Side-chain recognition at a surface of Tum1

A protein surface that mixes nonpolar patches with charged side chains poses two problems at once: a binder must cover the hydrocarbon closely, and it must offer partners to the polar groups it takes away from water. The site considered here, on the probable 3-mercaptopyruvate sulfurtransferase Tum1 of Schizosaccharomyces pombe, is such a surface, spread over helices and loops.

Target sequence: MFSVGKKISFILPIKGVLQKLKDNAQKTVLLDATWYLPTDTKNGKKEYLESRLPGAQYFDIDEAKDHKNPLPHMLPPADEFASYVGKLGIDRNTNVIIYDRKGFFSSPRVFWTFKVFGHEHVFLFPNAFNAWKTEGLELETGEPRTPKPVVYEGAKLNKDLVASFDDIVKVIESPDAAGVHIVDARAHERFLGNVPESRPGLASGHIPTSINIPFTETTAAGITAPKPEEDLEKVFSSHGLTDKSVPIITSCGSGVTASVLFAALKECGFKDVRVYDESWSGYGKRANEDSSLLATGP

The starting design is a helical minibinder of 81 residues: DLTEVEKYILMAYWLFHFAEEYLEEGEYDRALEMVNLALKYAHRAHELSKKYGHTDLAEEAKRLIEEIEKLLQEIEDAMQS

This is the structural model for those sequences.
Amino acid sequence: MFSVGKKISFILPIKGVLQKLKDNAQKTVLLDATWYLPTDTKNGKKEYLESRLPGAQYFDIDEAKDHKNPLPHMLPPADEFASYVGKLGIDRNTNVIIYDRKGFFSSPRVFWTFKVFGHEHVFLFPNAFNAWKTEGLELETGEPRTPKPVVYEGAKLNKDLVASFDDIVKVIESPDAAGVHIVDARAHERFLGNVPESRPGLASGHIPTSINIPFTETTAAGITAPKPEEDLEKVFSSHGLTDKSVPIITSCGSGVTASVLFAALKECGFKDVRVYDESWSGYGKRANEDSSLLATGP
Amino acid sequence: DLTEVEKYILMAYWLFHFAEEYLEEGEYDRALEMVNLALKYAHRAHELSKKYGHTDLAEEAKRLIEEIEKLLQEIEDAMQS
Repeated sequence: MFSVGKKISFILPIKGVLQKLKDNAQKTVLLDATWYLPTDTKNGKKEYLESRLPGAQYFDIDEAKDHKNPLPHMLPPADEFASYVGKLGIDRNTNVIIYDRKGFFSSPRVFWTFKVFGHEHVFLFPNAFNAWKTEGLELETGEPRTPKPVVYEGAKLNKDLVASFDDIVKVIESPDAAGVHIVDARAHERFLGNVPESRPGLASGHIPTSINIPFTETTAAGITAPKPEEDLEKVFSSHGLTDKSVPIITSCGSGVTASVLFAALKECGFKDVRVYDESWSGYGKRANEDSSLLATGP
Repeated sequence: DLTEVEKYILMAYWLFHFAEEYLEEGEYDRALEMVNLALKYAHRAHELSKKYGHTDLAEEAKRLIEEIEKLLQEIEDAMQS
């Protein structure tokens, strides 16, 4: 008796990654999306230059951004996204498999970025380095290869995956009529307003009406992998998220861990999930100047 | 799903491809690293396929070893020129 009725998942274990390589190695790119908080002593690009999964390219979320916007990590314009990924050898038909060294931390942000610009063949590989080692496979060291640039055509921002500040205001002004859940991926003490934000000029607290699901509730073994789908569903239902058709907007500090929730929600079949790209970095400035935008406590 | 033998054959092909790209770029030390790792995986596949009695995979691994050894020689020749 053999298995039938497989779910299509964008979160791949190593056997799925190896199968993608077997089916079409020449149209598959591995992306190292490792990123650390600015206060961290580690540097993702430096680590990539020292070692990587064989043939991996580096996607730098601090370079592939809107350089005209002072907020961190804002989505680049579509043509700049296309130019950036084209230089990595990625065109519209490329299978893109994204990992990060922490396991399941910054790679969902890059996954979301590809989805936003309409790239359908994009996948996440959690716990990549440990899985690679366990399979007896070695890393590449030394200077990484320089891919041949290609033209990326058809990048167009999908507004159904991105929330703006105006979208947030509409929800908090008419929460019952909006029928939208705003979900904050930040640590609980930041959500409550019990600790100051690390950057000056940001209010301490949260978006009114929002609920707090710290992104670490959706991960296993620290932040090395997402929880299995069944456990993710329990996490979301324990926070009142049971109707897969209800719109959800995820938020965090700067849009990185909000994308972890985006990926986890999509894996569980939530149909309408957007990331609030500004997150607290933009909202918190406004809330510091306008207390009607700020909530504290549970 | 890939068997253990097929996994090593896949990785050998994957690394062989990168070794060819490094050789074309003139990155000979990097090409040498990739081709030697490809050879390691191809030999592992050959050993396991014989152990498990997978005759077709053993022949595939043997042919792959021969192709990788040709590339290794090309790289070594380029390093000497």

None of these binders has been made or tested, so all structures and binding effects are computed predictions. Each mutant is built on the running best, initially the starting design.

The first mutation is E27->R, in a binder loop, and the predicted interaction is essentially unaffected. E27 has no steady partner, whereas arginine forms a salt bridge with target E143 and hydrogen bonds to the backbone of target E143 and P144. Binder L37 meanwhile loses contact with target E138. The new pairing brings no net advantage, and the mutation is set aside.

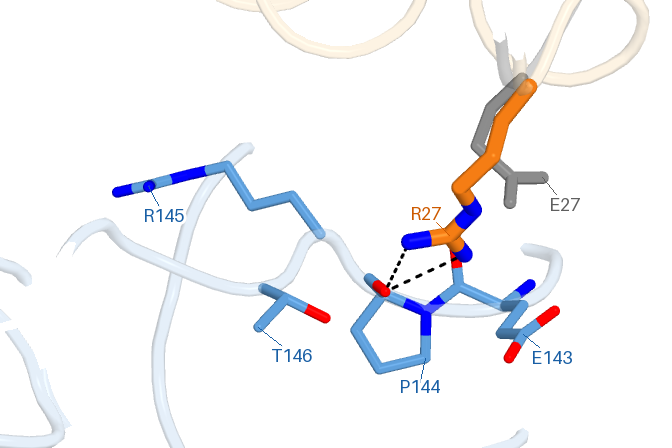
E27->R is shown with target E143, P144, R145 and T146, with the old side chain gray, the new one orange and target residues blue. These views use one predicted model apiece and draw its polar contacts as dashes; the description keeps to bonds found in a majority of the models.

For Y41->M, in the binder's second helix, the computed verdict is detrimental. Tyrosine rests against target L137 and hydrogen bonds to the backbone of target E138, while the mutant cannot be placed reliably on the target. Methionine has neither ring nor hydroxyl, and either absence may matter. Y41 stays.

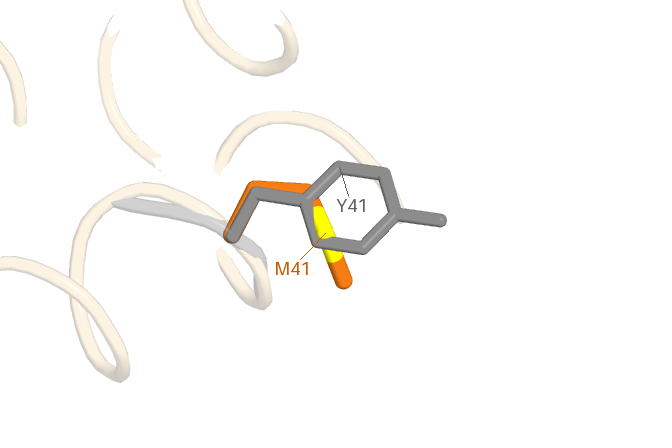
Y41->M is shown with the old binder laid onto the new pose and no target residue near enough to draw.

The E27->M mutant, modelled with the target, seems no different as a binder. Methionine lies against target E143 and R145, and binder W14 gains contact with target L30, P54 and W132, although binder L10 leaves target L21. Trading the loop's negative charge for nonpolar contact is apparently insufficient, and the starting design stands.

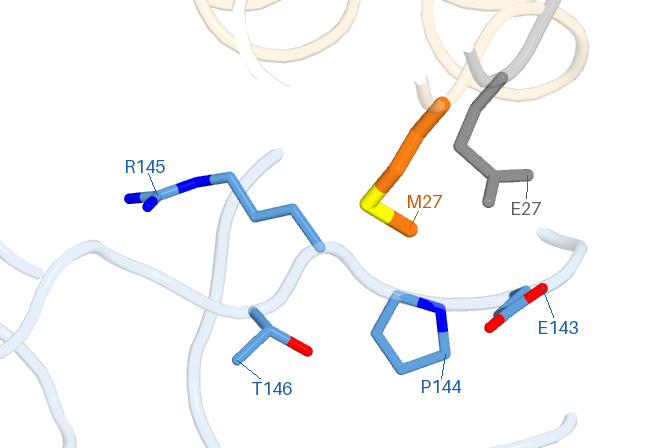
E27->M is shown with target E143, P144, R145 and T146.

E27->K appears to improve predicted binding. Lysine forms a salt bridge with target E143 and a hydrogen bond to target T146, where glutamate makes no lasting contact. Charge alone is an incomplete explanation, since arginine makes the same bridge, and the accompanying gains at binder W14 also occur with methionine. The benefit may lie in the combination, or in how lysine fits against the target loop. This mutant becomes the running best.

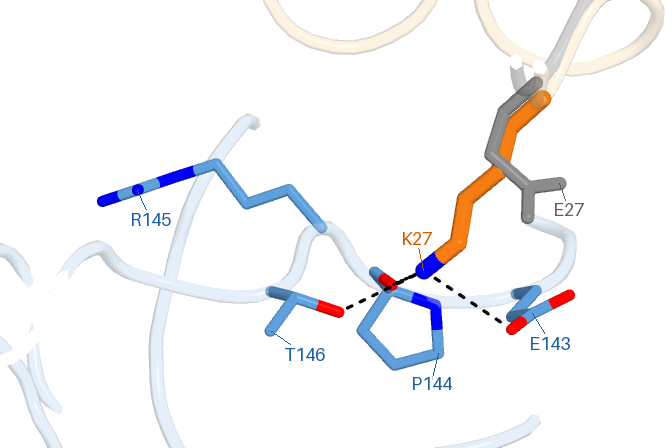
E27->K is shown with target E143, P144, R145 and T146.

With H17->N, in the first helix, predicted binding parallels the running best. Histidine only grazes target Q26, and asparagine finds no steady partner, as might be expected at the edge of an interface. The hydrogen bond from binder K27 to target T146 disappears without evident cost, which cautions against giving that bond much credit. H17 is retained.

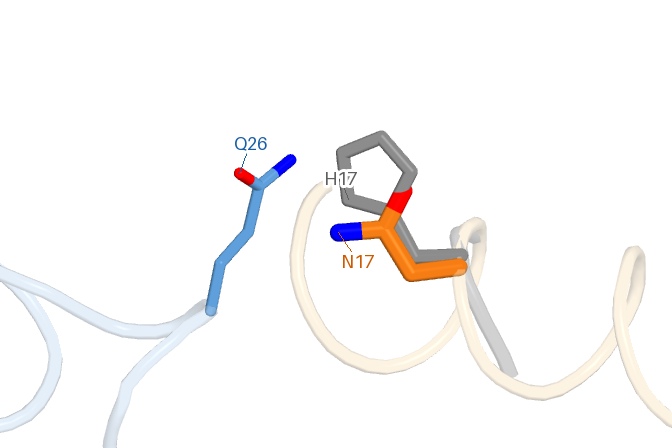
H17->N is shown with target Q26.

On making E21->F, also in the first helix, the predicted interaction suffers greatly. Glutamate forms a salt bridge with target R145, and with phenylalanine no dependable bound arrangement emerges. A bulky, neutral ring cannot balance the arginine's charge, so the lost ion pair is a plausible cause. E21 stays.

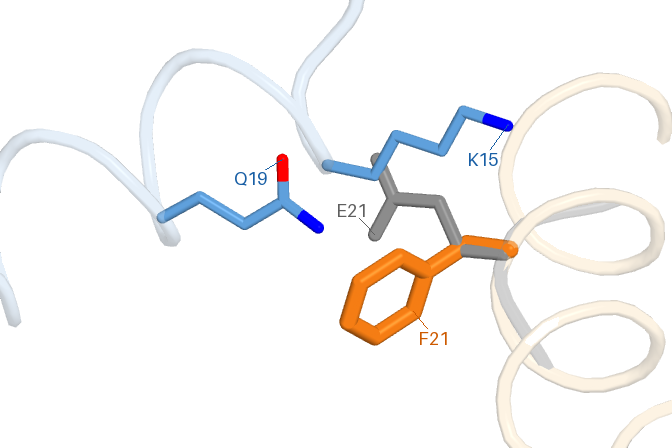
E21->F is shown with target K15 and Q19, the old binder laid onto the new pose.

For F18->Y, about a turn earlier in that helix, the computed verdict is strongly detrimental. Phenylalanine lies against target P54, G55 and R145, but the tyrosine mutant's placement is uncertain. The only addition is a hydroxyl, which may crowd the target or lose its water without finding a hydrogen-bond partner. The mutation is discarded.

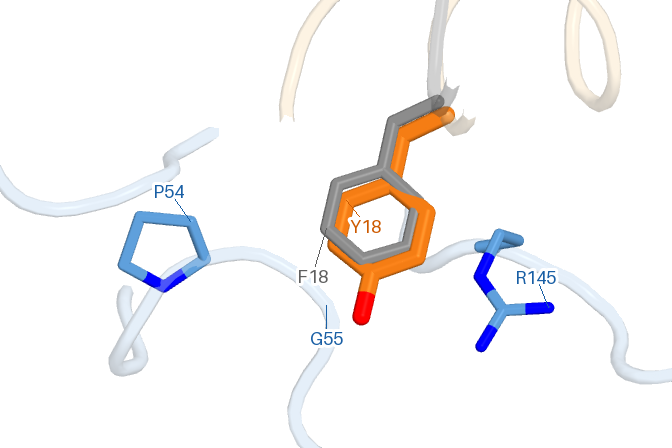
F18->Y is shown with target P54, G55 and R145.

The F18->L mutant, modelled in the complex, seems a far stronger binder. Leucine keeps the contacts with target P54 and G55 and gives up the one with R145. Farther away, binder D1, L2 and E6 engage target K15, while some packing on that target helix is lost. Taken with the tyrosine result, this suggests that a compact nonpolar side chain suits the proline and glycine surface, perhaps letting the whole binder helix settle differently. The mutation joins E27->K in the running best.

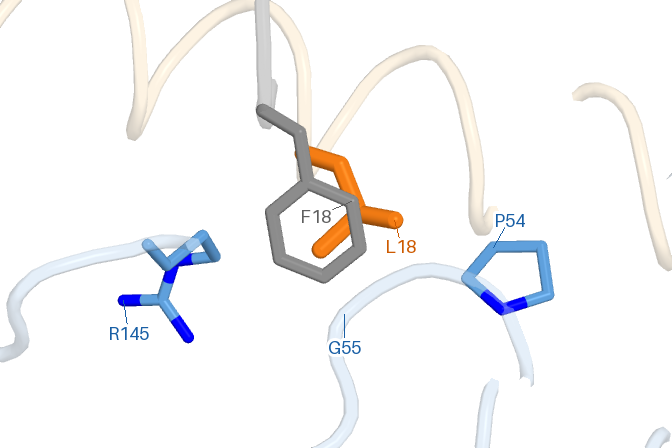
F18->L is shown with target P54, G55 and R145.

R30->H, in the second helix, appears to impair predicted binding severely. Although close to the like charge of target R52, arginine forms a salt bridge with target E140 and hydrogen bonds to the backbone of target T141 and E143. Histidine merely rests against E143, and binder Y22 also loses part of its hold on this loop. A shorter, mostly neutral ring probably cannot replace the reach and multiple donors of arginine. R30 stays.

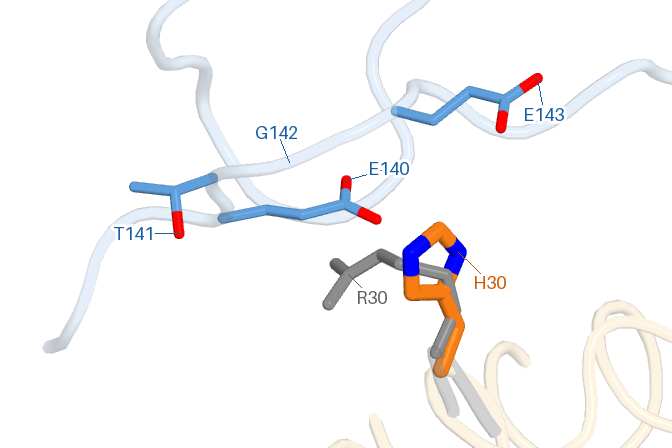
R30->H is shown with target E140, T141, G142 and E143.

With L2->I, near the binder's amino terminus, predicted binding underperforms the running best. Leucine touches target K15, L18 and E135, whereas isoleucine holds none of them, and the backbone hydrogen bond from binder D1 to target K15 is lost. Since the two residues are isomers, shape is the likely cause. L2 is retained.

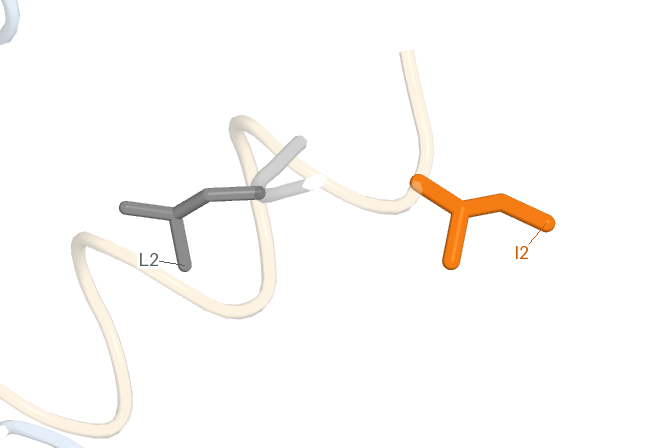
L2->I is shown with the old binder laid onto the new pose and no target residue within drawing range.

When the same exchange is made in the first helix, as L10->I, the predicted interaction benefits. Leucine contacts target L18, Q19 and K22; isoleucine keeps L18 and K22 but trades polar Q19 for nonpolar L21. Binder K7 also regains target L18. Better matching of hydrocarbon surfaces may outweigh the loss of polar links from binder D1 and E6 to target K15. The mutation is carried forward.

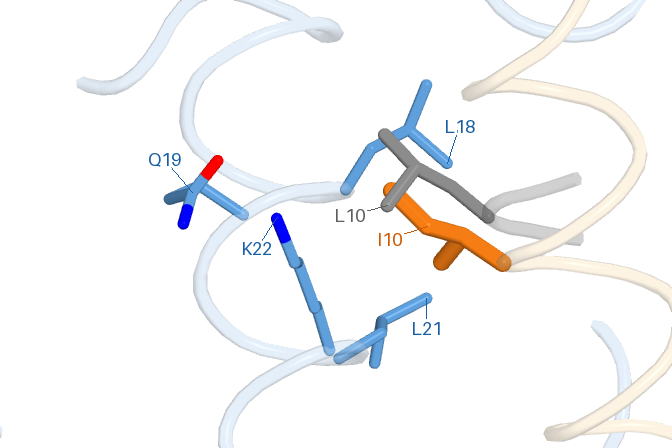
L10->I is shown with target L18, Q19, L21 and K22.

For E33->H, in the second helix, the computed verdict is inconsequential. Glutamate just brushes target T141, and histidine makes no persistent contact, so there is probably little here to lose. Binder L18 gains contact with target R145, and binder K27 again releases target T146. The running best is unchanged.

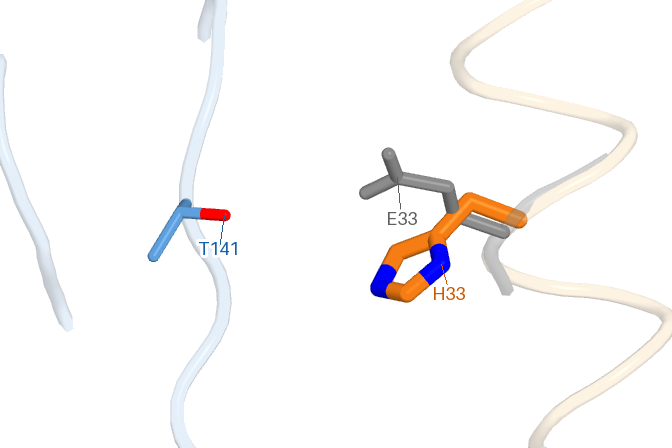
E33->H is shown with target T141.

The W14->I mutant, altered in the first helix, seems a weaker binder when modelled. Both side chains touch target L21, but only tryptophan can donate a hydrogen bond to the backbone of target P54. Binder K7 and I10 also lose their packing against target L18 and L21, respectively. New contacts, including a salt bridge from binder E25 to target R145, apparently fail to make up for the indole's breadth and donor group. W14 stays.

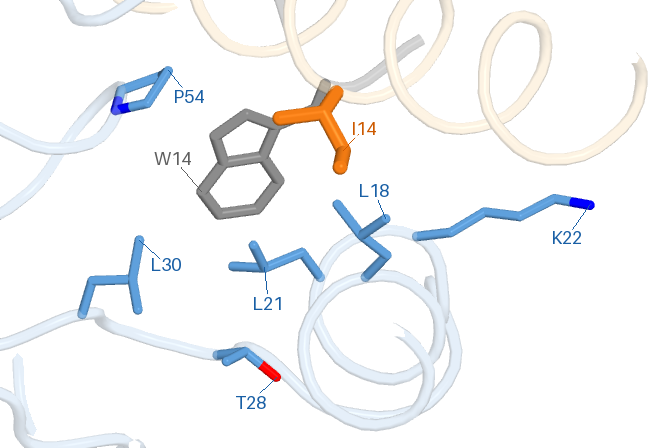
W14->I is shown with target L18, L21, K22, T28, L30 and P54.

L15->V, at the neighboring position, appears to improve predicted binding slightly. Leucine and valine both sit against target P54, so the contacts do not explain the small gain. This mutant becomes the running best.

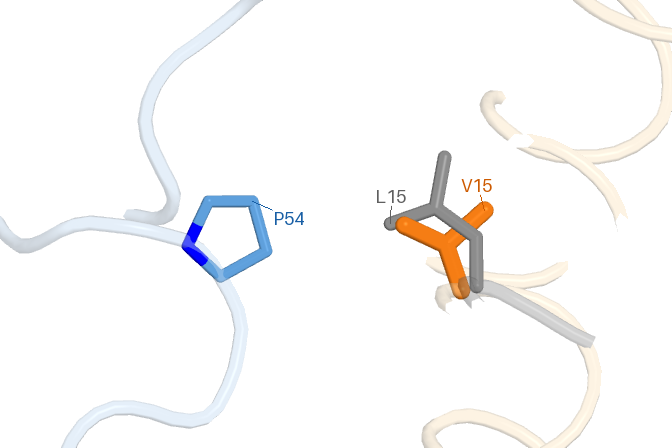
L15->V is shown with target P54.

The best design overall combines L10->I, L15->V, F18->L and E27->K. It is predicted to bind far better than the start, and its interface is modelled with confidence.

Final sequence: DLTEVEKYIIMAYWVFHLAEEYLEEGKYDRALEMVNLALKYAHRAHELSKKYGHTDLAEEAKRLIEEIEKLLQEIEDAMQS

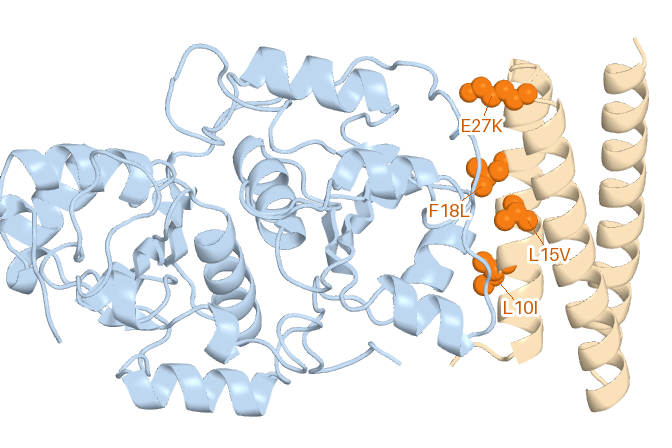
The final complex is shown with the target pale blue, the binder pale orange and the side chains that differ from the start as orange spheres.

The predictions favor a binder that presents closely fitted nonpolar side chains along its first helix. Isoleucine at binder position 10 meets target L18 and L21, tryptophan at 14 spans target L21 and the P54 backbone, and leucine at 18 covers target P54 and G55, with valine marginally preferred at 15. Beyond that helix, they favor leucine at 2 and tyrosine at 41, the latter combining packing on target L137 with a backbone hydrogen bond.

Along the target loop from E140 to T146, the predictions favor complementary charges: binder glutamate at 21 for target R145, arginine at 30 for target E140 and the nearby backbone, and lysine at 27 for target E143. Binder positions 17 and 33 are indifferent to the mutations tried. The changes predicted to be worth avoiding are an aromatic ring at 18, especially tyrosine, isoleucine at 2, and replacements that strip E21 or R30 of charge or W14 or Y41 of a hydrogen-bonding ring.